The target was PTS sugar transporter subunit IIA from Vibrionaceae.

Target sequence: MVIQISGGRVIATMHEVMVKLQENRATLQAQVDDISILAAAKMLVVSGGSINWSISLETDENVQALSDATGIAAKE

Starting antibody Fv, with VH and VL each numbered sequentially: VH: EVQLVQSGAEVKKPGASVKVSCKASGYTFTSSTIHWVRQAPGQGLEWIGGIRSKTGNAIYRRKFQGRVTMTADTSTSTVYMELSSLRSEDTAVYYCARSPFLRLAYWGQGTLVTVSS VL: DVQVTQSPSSLSASVGDRVTITCRSSQSIDIDYLDDLLSWYLHKPGKAPQLLIYEASNRASGVPDRFSGSGSGTDFTLTISSLQPEDFATYYCMQLYRNVYTFGQGTKVEIK

Structure prediction before any mutation:
Amino acid sequence: MVIQISGGRVIATMHEVMVKLQENRATLQAQVDDISILAAAKMLVVSGGSINWSISLETDENVQALSDATGIAAKE
Amino acid sequence: EVQLVQSGAEVKKPGASVKVSCKASGYTFTSSTIHWVRQAPGQGLEWIGGIRSKTGNAIYRRKFQGRVTMTADTSTSTVYMELSSLRSEDTAVYYCARSPFLRLAYWGQGTLVTVSS
Amino acid sequence: DVQVTQSPSSLSASVGDRVTITCRSSQSIDIDYLDDLLSWYLHKPGKAPQLLIYEASNRASGVPDRFSGSGSGTDFTLTISSLQPEDFATYYCMQLYRNVYTFGQGTKVEIK
């Protein structure tokens, strides 16, 4: 699944998530075991790895798409 | 250095099961997924499925659903693939591979499984 | 499941030749997204496959400059600019789509 966001895209499977930010040519990666999806905030949050990071998913549609692609339920 | 070391060759009869191991080293075992790919004689590469090493959560190609089980043992950094109800067309070299970024970057040496009457 | 077709199935070439192999995905939904999910592999009998190109055009670590990947959507190309003796092998593209990894049928590159 590929999800469009401002300035980049989120690429997700049931195993891995990758965020590519085009202008800076930056890539962020996580195993789905380390992600949280926050519905109210519309955020992808990654913790438990070497670094913590988060990024806005912007819309409820993108929250649902990421949740469906990863099998990770969004939380409020 | 990343290494994936697989168990030795197996000879099985039709209807039996086989369990191939893949021991990982040189990286944090729980930080990536392990995939299984096979090549039958005279055929191309065929993806079987993948497993998250940390949780054991697996996804299988539809054709193998119901016959394949993948498991992970984090205490030994080892992944297993078990294929049941073996047929002669399951004769192949079976590879494990590590996927750090949605690609199969590191590969085991392969395990020949022969299914014959 | 997506079907992935390589062309040609085999070819004969000489050392120094430019070789072009194509890979086409049958999936029309999300065509613009397939570039990030396309990789190329080299496989020799008795050896493990080797990653050459990932995300359609990025050379993997240690892969010589003569290997390049291009293309977008459903159509991708692997080019070997000047074939070397060690490059005679079977080449596979692999497409990831909806959690499924699908290899093309392979392209065998043989000595002419």

All structures were predicted, and all changes in binding were computed from them rather than measured.

The first variant combined VH R52Y with VL N99Y and came out behind the starting design in the prediction. VH R52 had formed a salt bridge with target D33 and rested against H15, while VL N99 had contacted target T13 and hydrogen-bonded to the M14 backbone. The variant could not be placed reliably, so its contacts were unknown. Losing the arginine plausibly contributed, but the mutations were not separated.

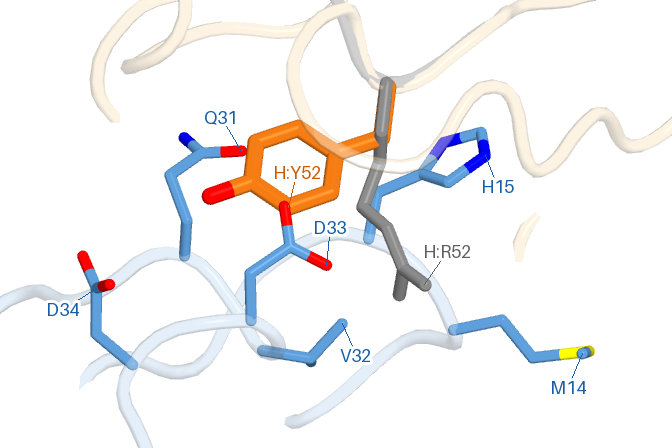
VH R52Y is overlaid on the earlier design's pose, with the old side chain gray, the new one orange, and target M14, H15 and Q31 to D34 blue. Dashes in these pictures mark polar contacts in a single prediction; only those that persist from model to model count as bonds in the text.

VH F101Q left computed binding about the same, and the starting design was retained. In CDR-H3, phenylalanine had lain against target Q29. Glutamine kept that contact, reached M18 and made a backbone hydrogen bond to E16. VH S99 also bonded to target E16, but VL D36 lost its salt bridge to target K20, perhaps cancelling the gains.

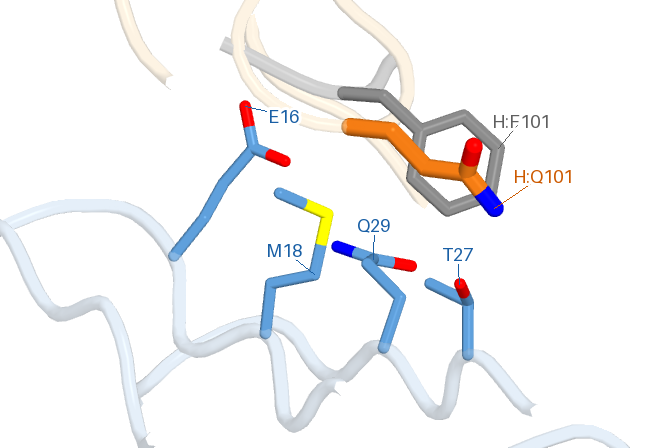
VH F101Q is shown with target E16, M18, T27 and Q29.

VL L37Q together with VL E55I was predicted to be very harmful. L37 in CDR-L1 had only grazed target I11, whereas E55 in CDR-L2 had formed a salt bridge with target K20. Isoleucine cannot pair with that charge, which suggested a cause, although the variant's placement was uncertain and neither mutation was tested alone.

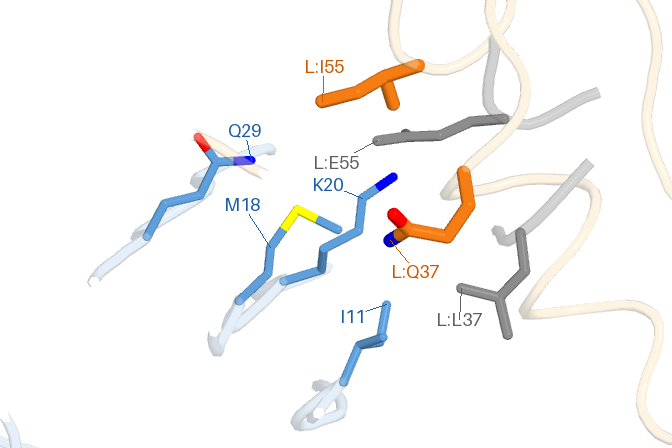
VL E55I and L37Q appear beside target I11, M18, K20 and Q29.

With VH N57V and VH F101Y, computed binding went up. Valine in CDR-H2 gave up a backbone hydrogen bond to target H15. Tyrosine spread across the target's strand residues M18, T27 and Q29 and made a backbone hydrogen bond to E16. Elsewhere, VH T33, T55 and S99 gained hydrogen bonds to target Q31, D33 and E16, respectively. The wider coverage may have helped, but the credit belonged to the pair, and this variant became the best design so far.

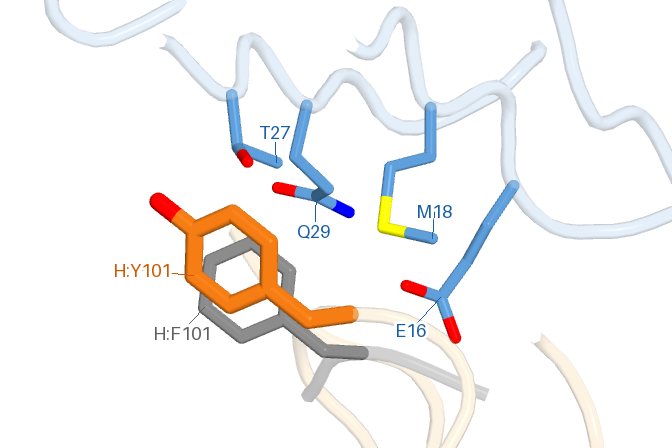
VH F101Y is drawn with target E16, M18, T27 and Q29.

A variant carrying VH Y101L and VL Y33D fell behind that design in the prediction. Leucine retained the contacts with target E16, M18 and Q29 but not T27. In CDR-L1, VL Y33 had touched target V2, Q4 and R9 and hydrogen-bonded to Q4, whereas aspartate met only V2. Either smaller side chain could have been responsible.

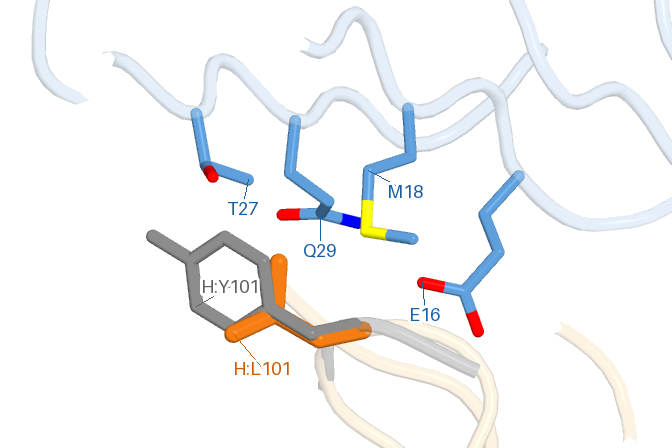
VH Y101L is shown among target E16, M18, T27 and Q29.

VH T55S was predicted to be helpful and was carried forward. Threonine at this CDR-H2 position had pressed against target D33, a helical residue, and hydrogen-bonded to it. Serine kept the bond and replaced the packing with a backbone hydrogen bond. Removing the methyl group may have let the loop settle more favorably around the aspartate.

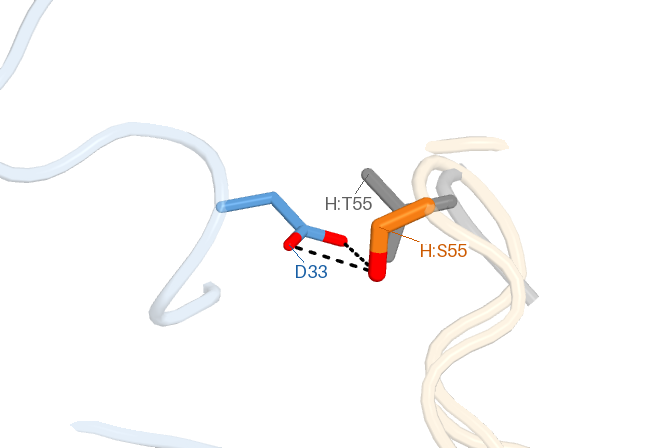
VH T55S appears next to target D33.

Pairing VH Y101F with VH L102F made little difference to computed binding, and neither mutation was kept. Without its hydroxyl, VH residue 101 left target M18 and T27 and lay against E16, Q29 and A30. At VH position 102, phenylalanine preserved leucine's contacts with target I11, E16 and M18 and extended to T13 and V17. VH G50 also gained a backbone hydrogen bond to target H15. Gains and losses may have balanced, or both mutations may have been neutral.

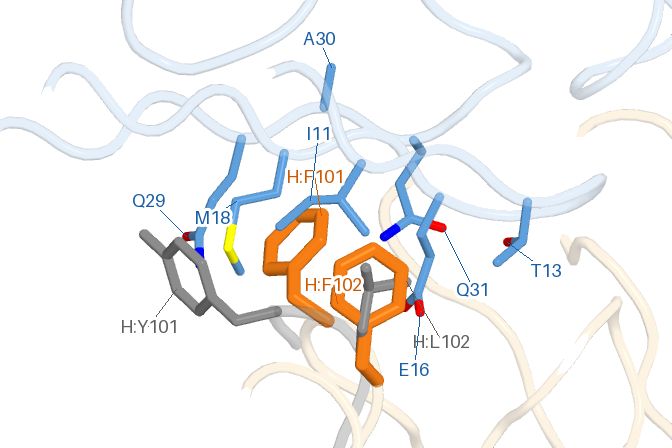
VH L102F and Y101F are drawn with target I11, T13, E16, M18 and Q29 to Q31.

With VH R52K, computed binding went down sharply. Like arginine, lysine formed the salt bridge with target D33, bonded to the M14 backbone and lay against H15. Only the contact with V32 disappeared, a small difference for so large an effect. Positive charge was evidently insufficient, and arginine's broad, flat guanidinium group may have fitted the site better.

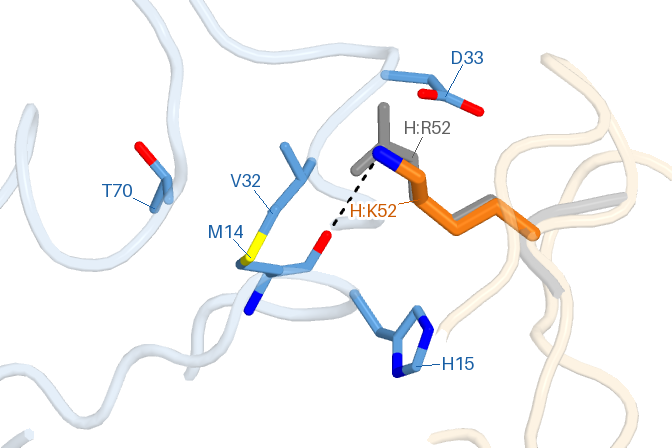
VH R52K is shown with target M14, H15, V32, D33 and T70.

VH P100E came out ahead in the prediction and became the best design so far. Both proline and glutamate only brushed target E16, so direct contacts did not explain the gain. Elsewhere, VH G50 and K54 gained backbone hydrogen bonds to target H15 and D33, respectively. VH S31 exchanged a backbone bond to target Q31 for a hydrogen bond to D34, which lost its salt bridge with VH K54. Replacing the rigid proline may have relaxed CDR-H3 and shifted how the heavy chain sat.

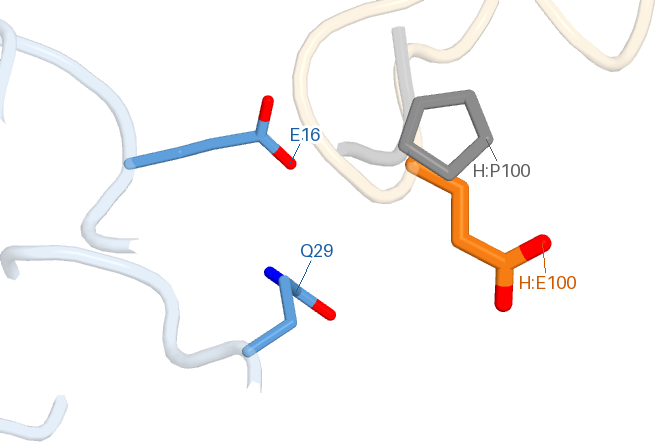
VH P100E appears with target E16 and Q29.

On this background, VH Y101L alone was predicted to be harmful. Leucine still touched target M18 and Q29 and added a backbone hydrogen bond to Q29, but again fell short of T27. VH S31, T33 and K54 each lost a hydrogen bond, although K54 regained its salt bridge to target D34. A flat ring probably covered these strands better than a branched aliphatic side chain. Target T27 was unlikely to be the whole explanation, since the variant with Y101F and L102F had lost that contact without a net cost.

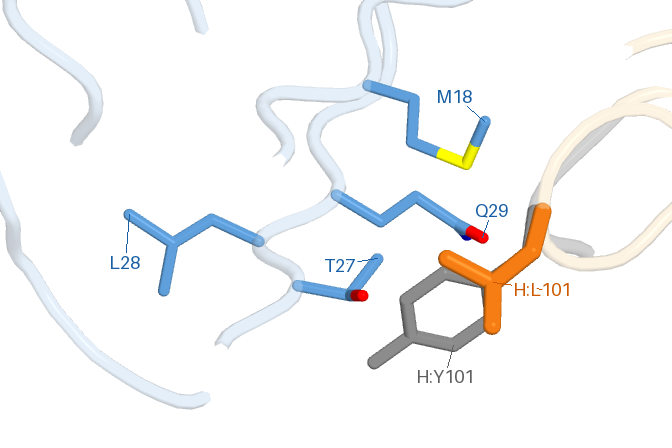
VH Y101L is drawn beside target M18, T27, L28 and Q29.

The combination of VH R52H and VL Y33Q came out far behind the best design so far in the prediction. Histidine stayed against target H15 and hydrogen-bonded to Q31 and D33, but lacked arginine's salt bridge, its bond to the M14 backbone and its contact with V32. Several neighboring hydrogen bonds were also rearranged. At VL position 33, tyrosine and glutamine both touched only target V2. The contacts therefore pointed to the VH mutation, although its effect was not isolated.

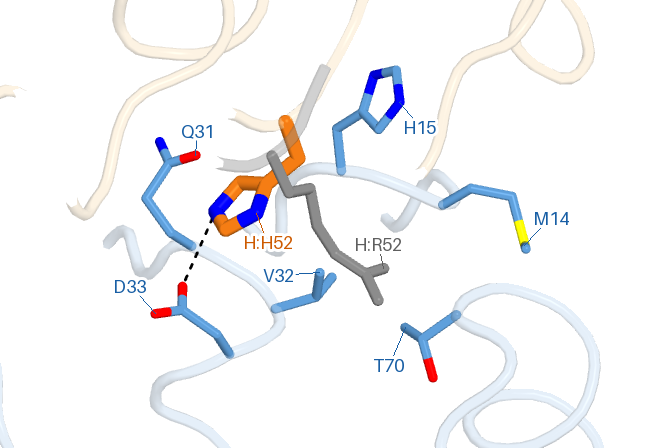
VH R52H is shown among target M14, H15, Q31, V32, D33 and T70.

When VH R52Q was introduced alone, computed binding went down. Glutamine hydrogen-bonded to target Q31 and D33, but could not form a salt bridge and no longer reached M14, H15 or V32. VH G50 and K54 lost their backbone hydrogen bonds, while VH V57 gained one to target H15. Together with the lysine result, this suggested that both the charge and the shape of arginine mattered in linking the target's M14–H15 loop to its helical V32 and D33.

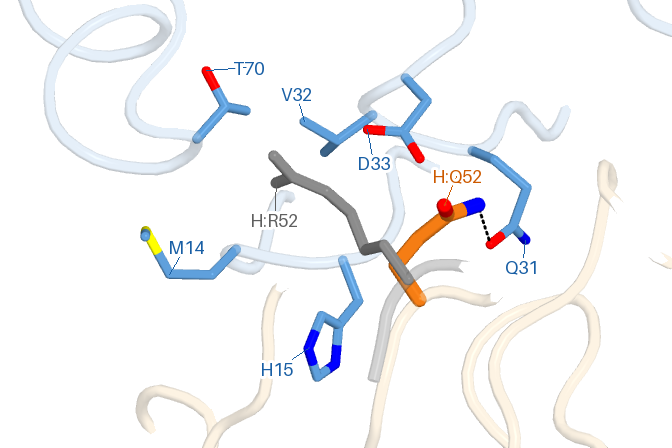
VH R52Q appears with target M14, H15, Q31, V32, D33 and T70.

VH S31N with VL N99W was predicted to be strongly harmful. In CDR-H1, asparagine hydrogen-bonded to target S50, whereas serine had bonded to D34. In CDR-L3, tryptophan remained against target M14 but lost the hydrogen bond to its backbone. VH K54 also traded its backbone bond to target D33 for a salt bridge with D34. A bulky ring may have suited VL position 99 poorly, consistent with the variant containing N99Y, but both variants carried a second mutation.

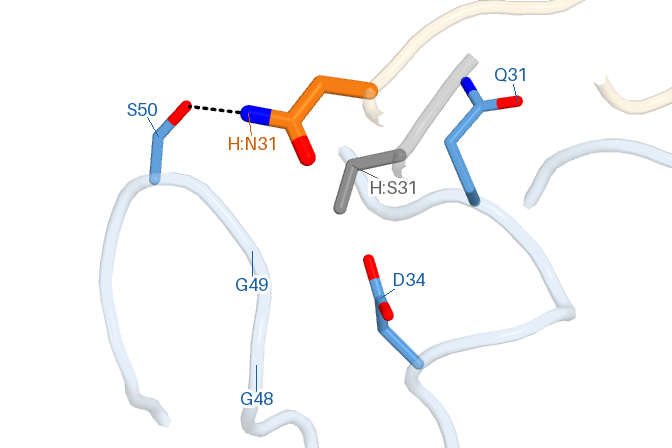
VH S31N is drawn with target Q31, D34, G48, G49 and S50.

VH S31H came out level with the best design so far in the prediction and was not adopted. Histidine kept the hydrogen bond to target D34, lay against the loop residues G48 and G49, and bonded to the G48 backbone. VH Y101 gained a backbone hydrogen bond to target Q29, while VH K54 lost its own to target D33. The position apparently had room for a larger polar residue, but the added contacts brought no net benefit.

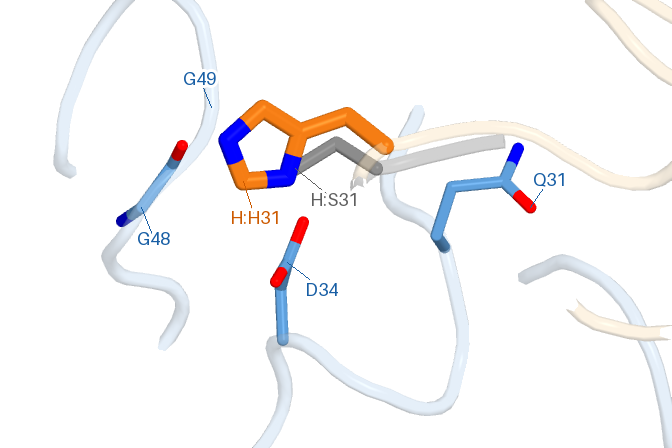
VH S31H is shown next to target Q31, D34, G48 and G49.

VH L102N was predicted to be harmless but offered no gain, so leucine was retained. Asparagine kept the backbone hydrogen bond to target E16 while giving up the packing against I11, E16 and M18. Contacts around target H15 were redistributed, and VL D36 lost its salt bridge to target K20. Leucine, phenylalanine and asparagine all made the backbone bond, which suggested that the main chain mattered more here than the side chain.

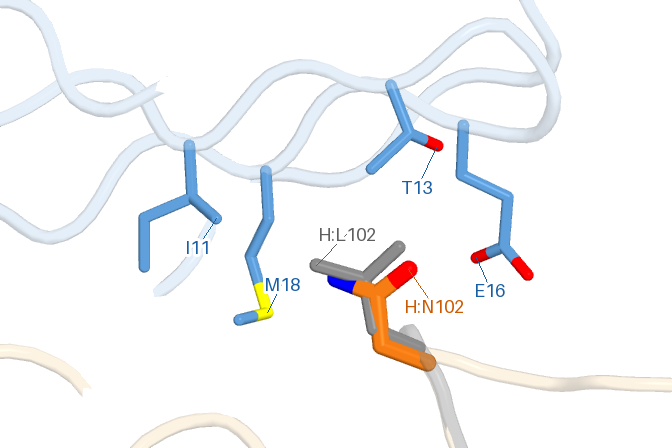
VH L102N appears beside target I11, T13, E16 and M18.

The best design overall carried VH T55S, N57V, P100E and F101Y, with VL unchanged. It came out far ahead of the starting design in the prediction, and its interface was modelled with confidence.

Final design: VH: EVQLVQSGAEVKKPGASVKVSCKASGYTFTSSTIHWVRQAPGQGLEWIGGIRSKSGVAIYRRKFQGRVTMTADTSTSTVYMELSSLRSEDTAVYYCARSEYLRLAYWGQGTLVTVSS VL: DVQVTQSPSSLSASVGDRVTITCRSSQSIDIDYLDDLLSWYLHKPGKAPQLLIYEASNRASGVPDRFSGSGSGTDFTLTISSLQPEDFATYYCMQLYRNVYTFGQGTKVEIK

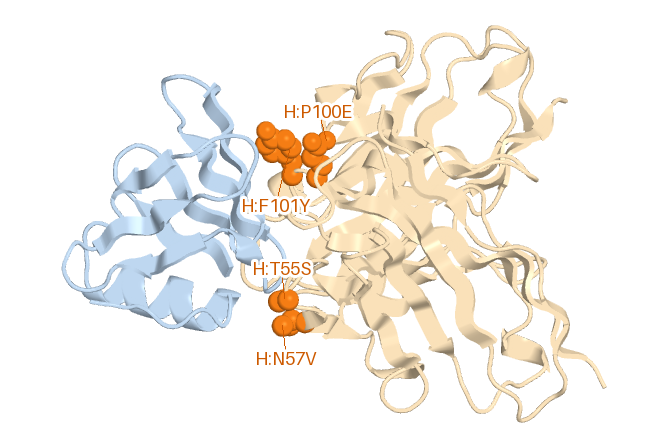
The whole final complex is shown with the target pale blue, the binder pale orange and the side chains that differ from the start as orange spheres.

The predictions most clearly favored arginine at VH 52, where it spanned target M14, H15, V32 and D33. Nearby, they preferred serine to threonine at VH 55 for hydrogen bonding to target D33. In CDR-H3, they favored glutamate over proline at VH 100 and a tyrosine at VH 101 lying across target M18, T27 and Q29. Valine at VH 57 accompanied that tyrosine, but its own contribution was unknown. VH 31 accepted serine or histidine, both bonded to target D34, and VH 102 tolerated varied side chains that preserved the backbone bond to target E16.

In VL, the favored design kept acidic D36 and E55 facing the target's basic R9 and K20, hydrophobic L37 against target I11, and the small amide of N99 bonded to the target M14 backbone. This evidence was less direct, since VL D36 was never mutated and the others changed only in pairs. The predictions argued against replacing VH R52, even with lysine, and against leucine at VH 101. More tentatively, they disfavored removing the charge at VL 55 or placing a large aromatic side chain at VL 99.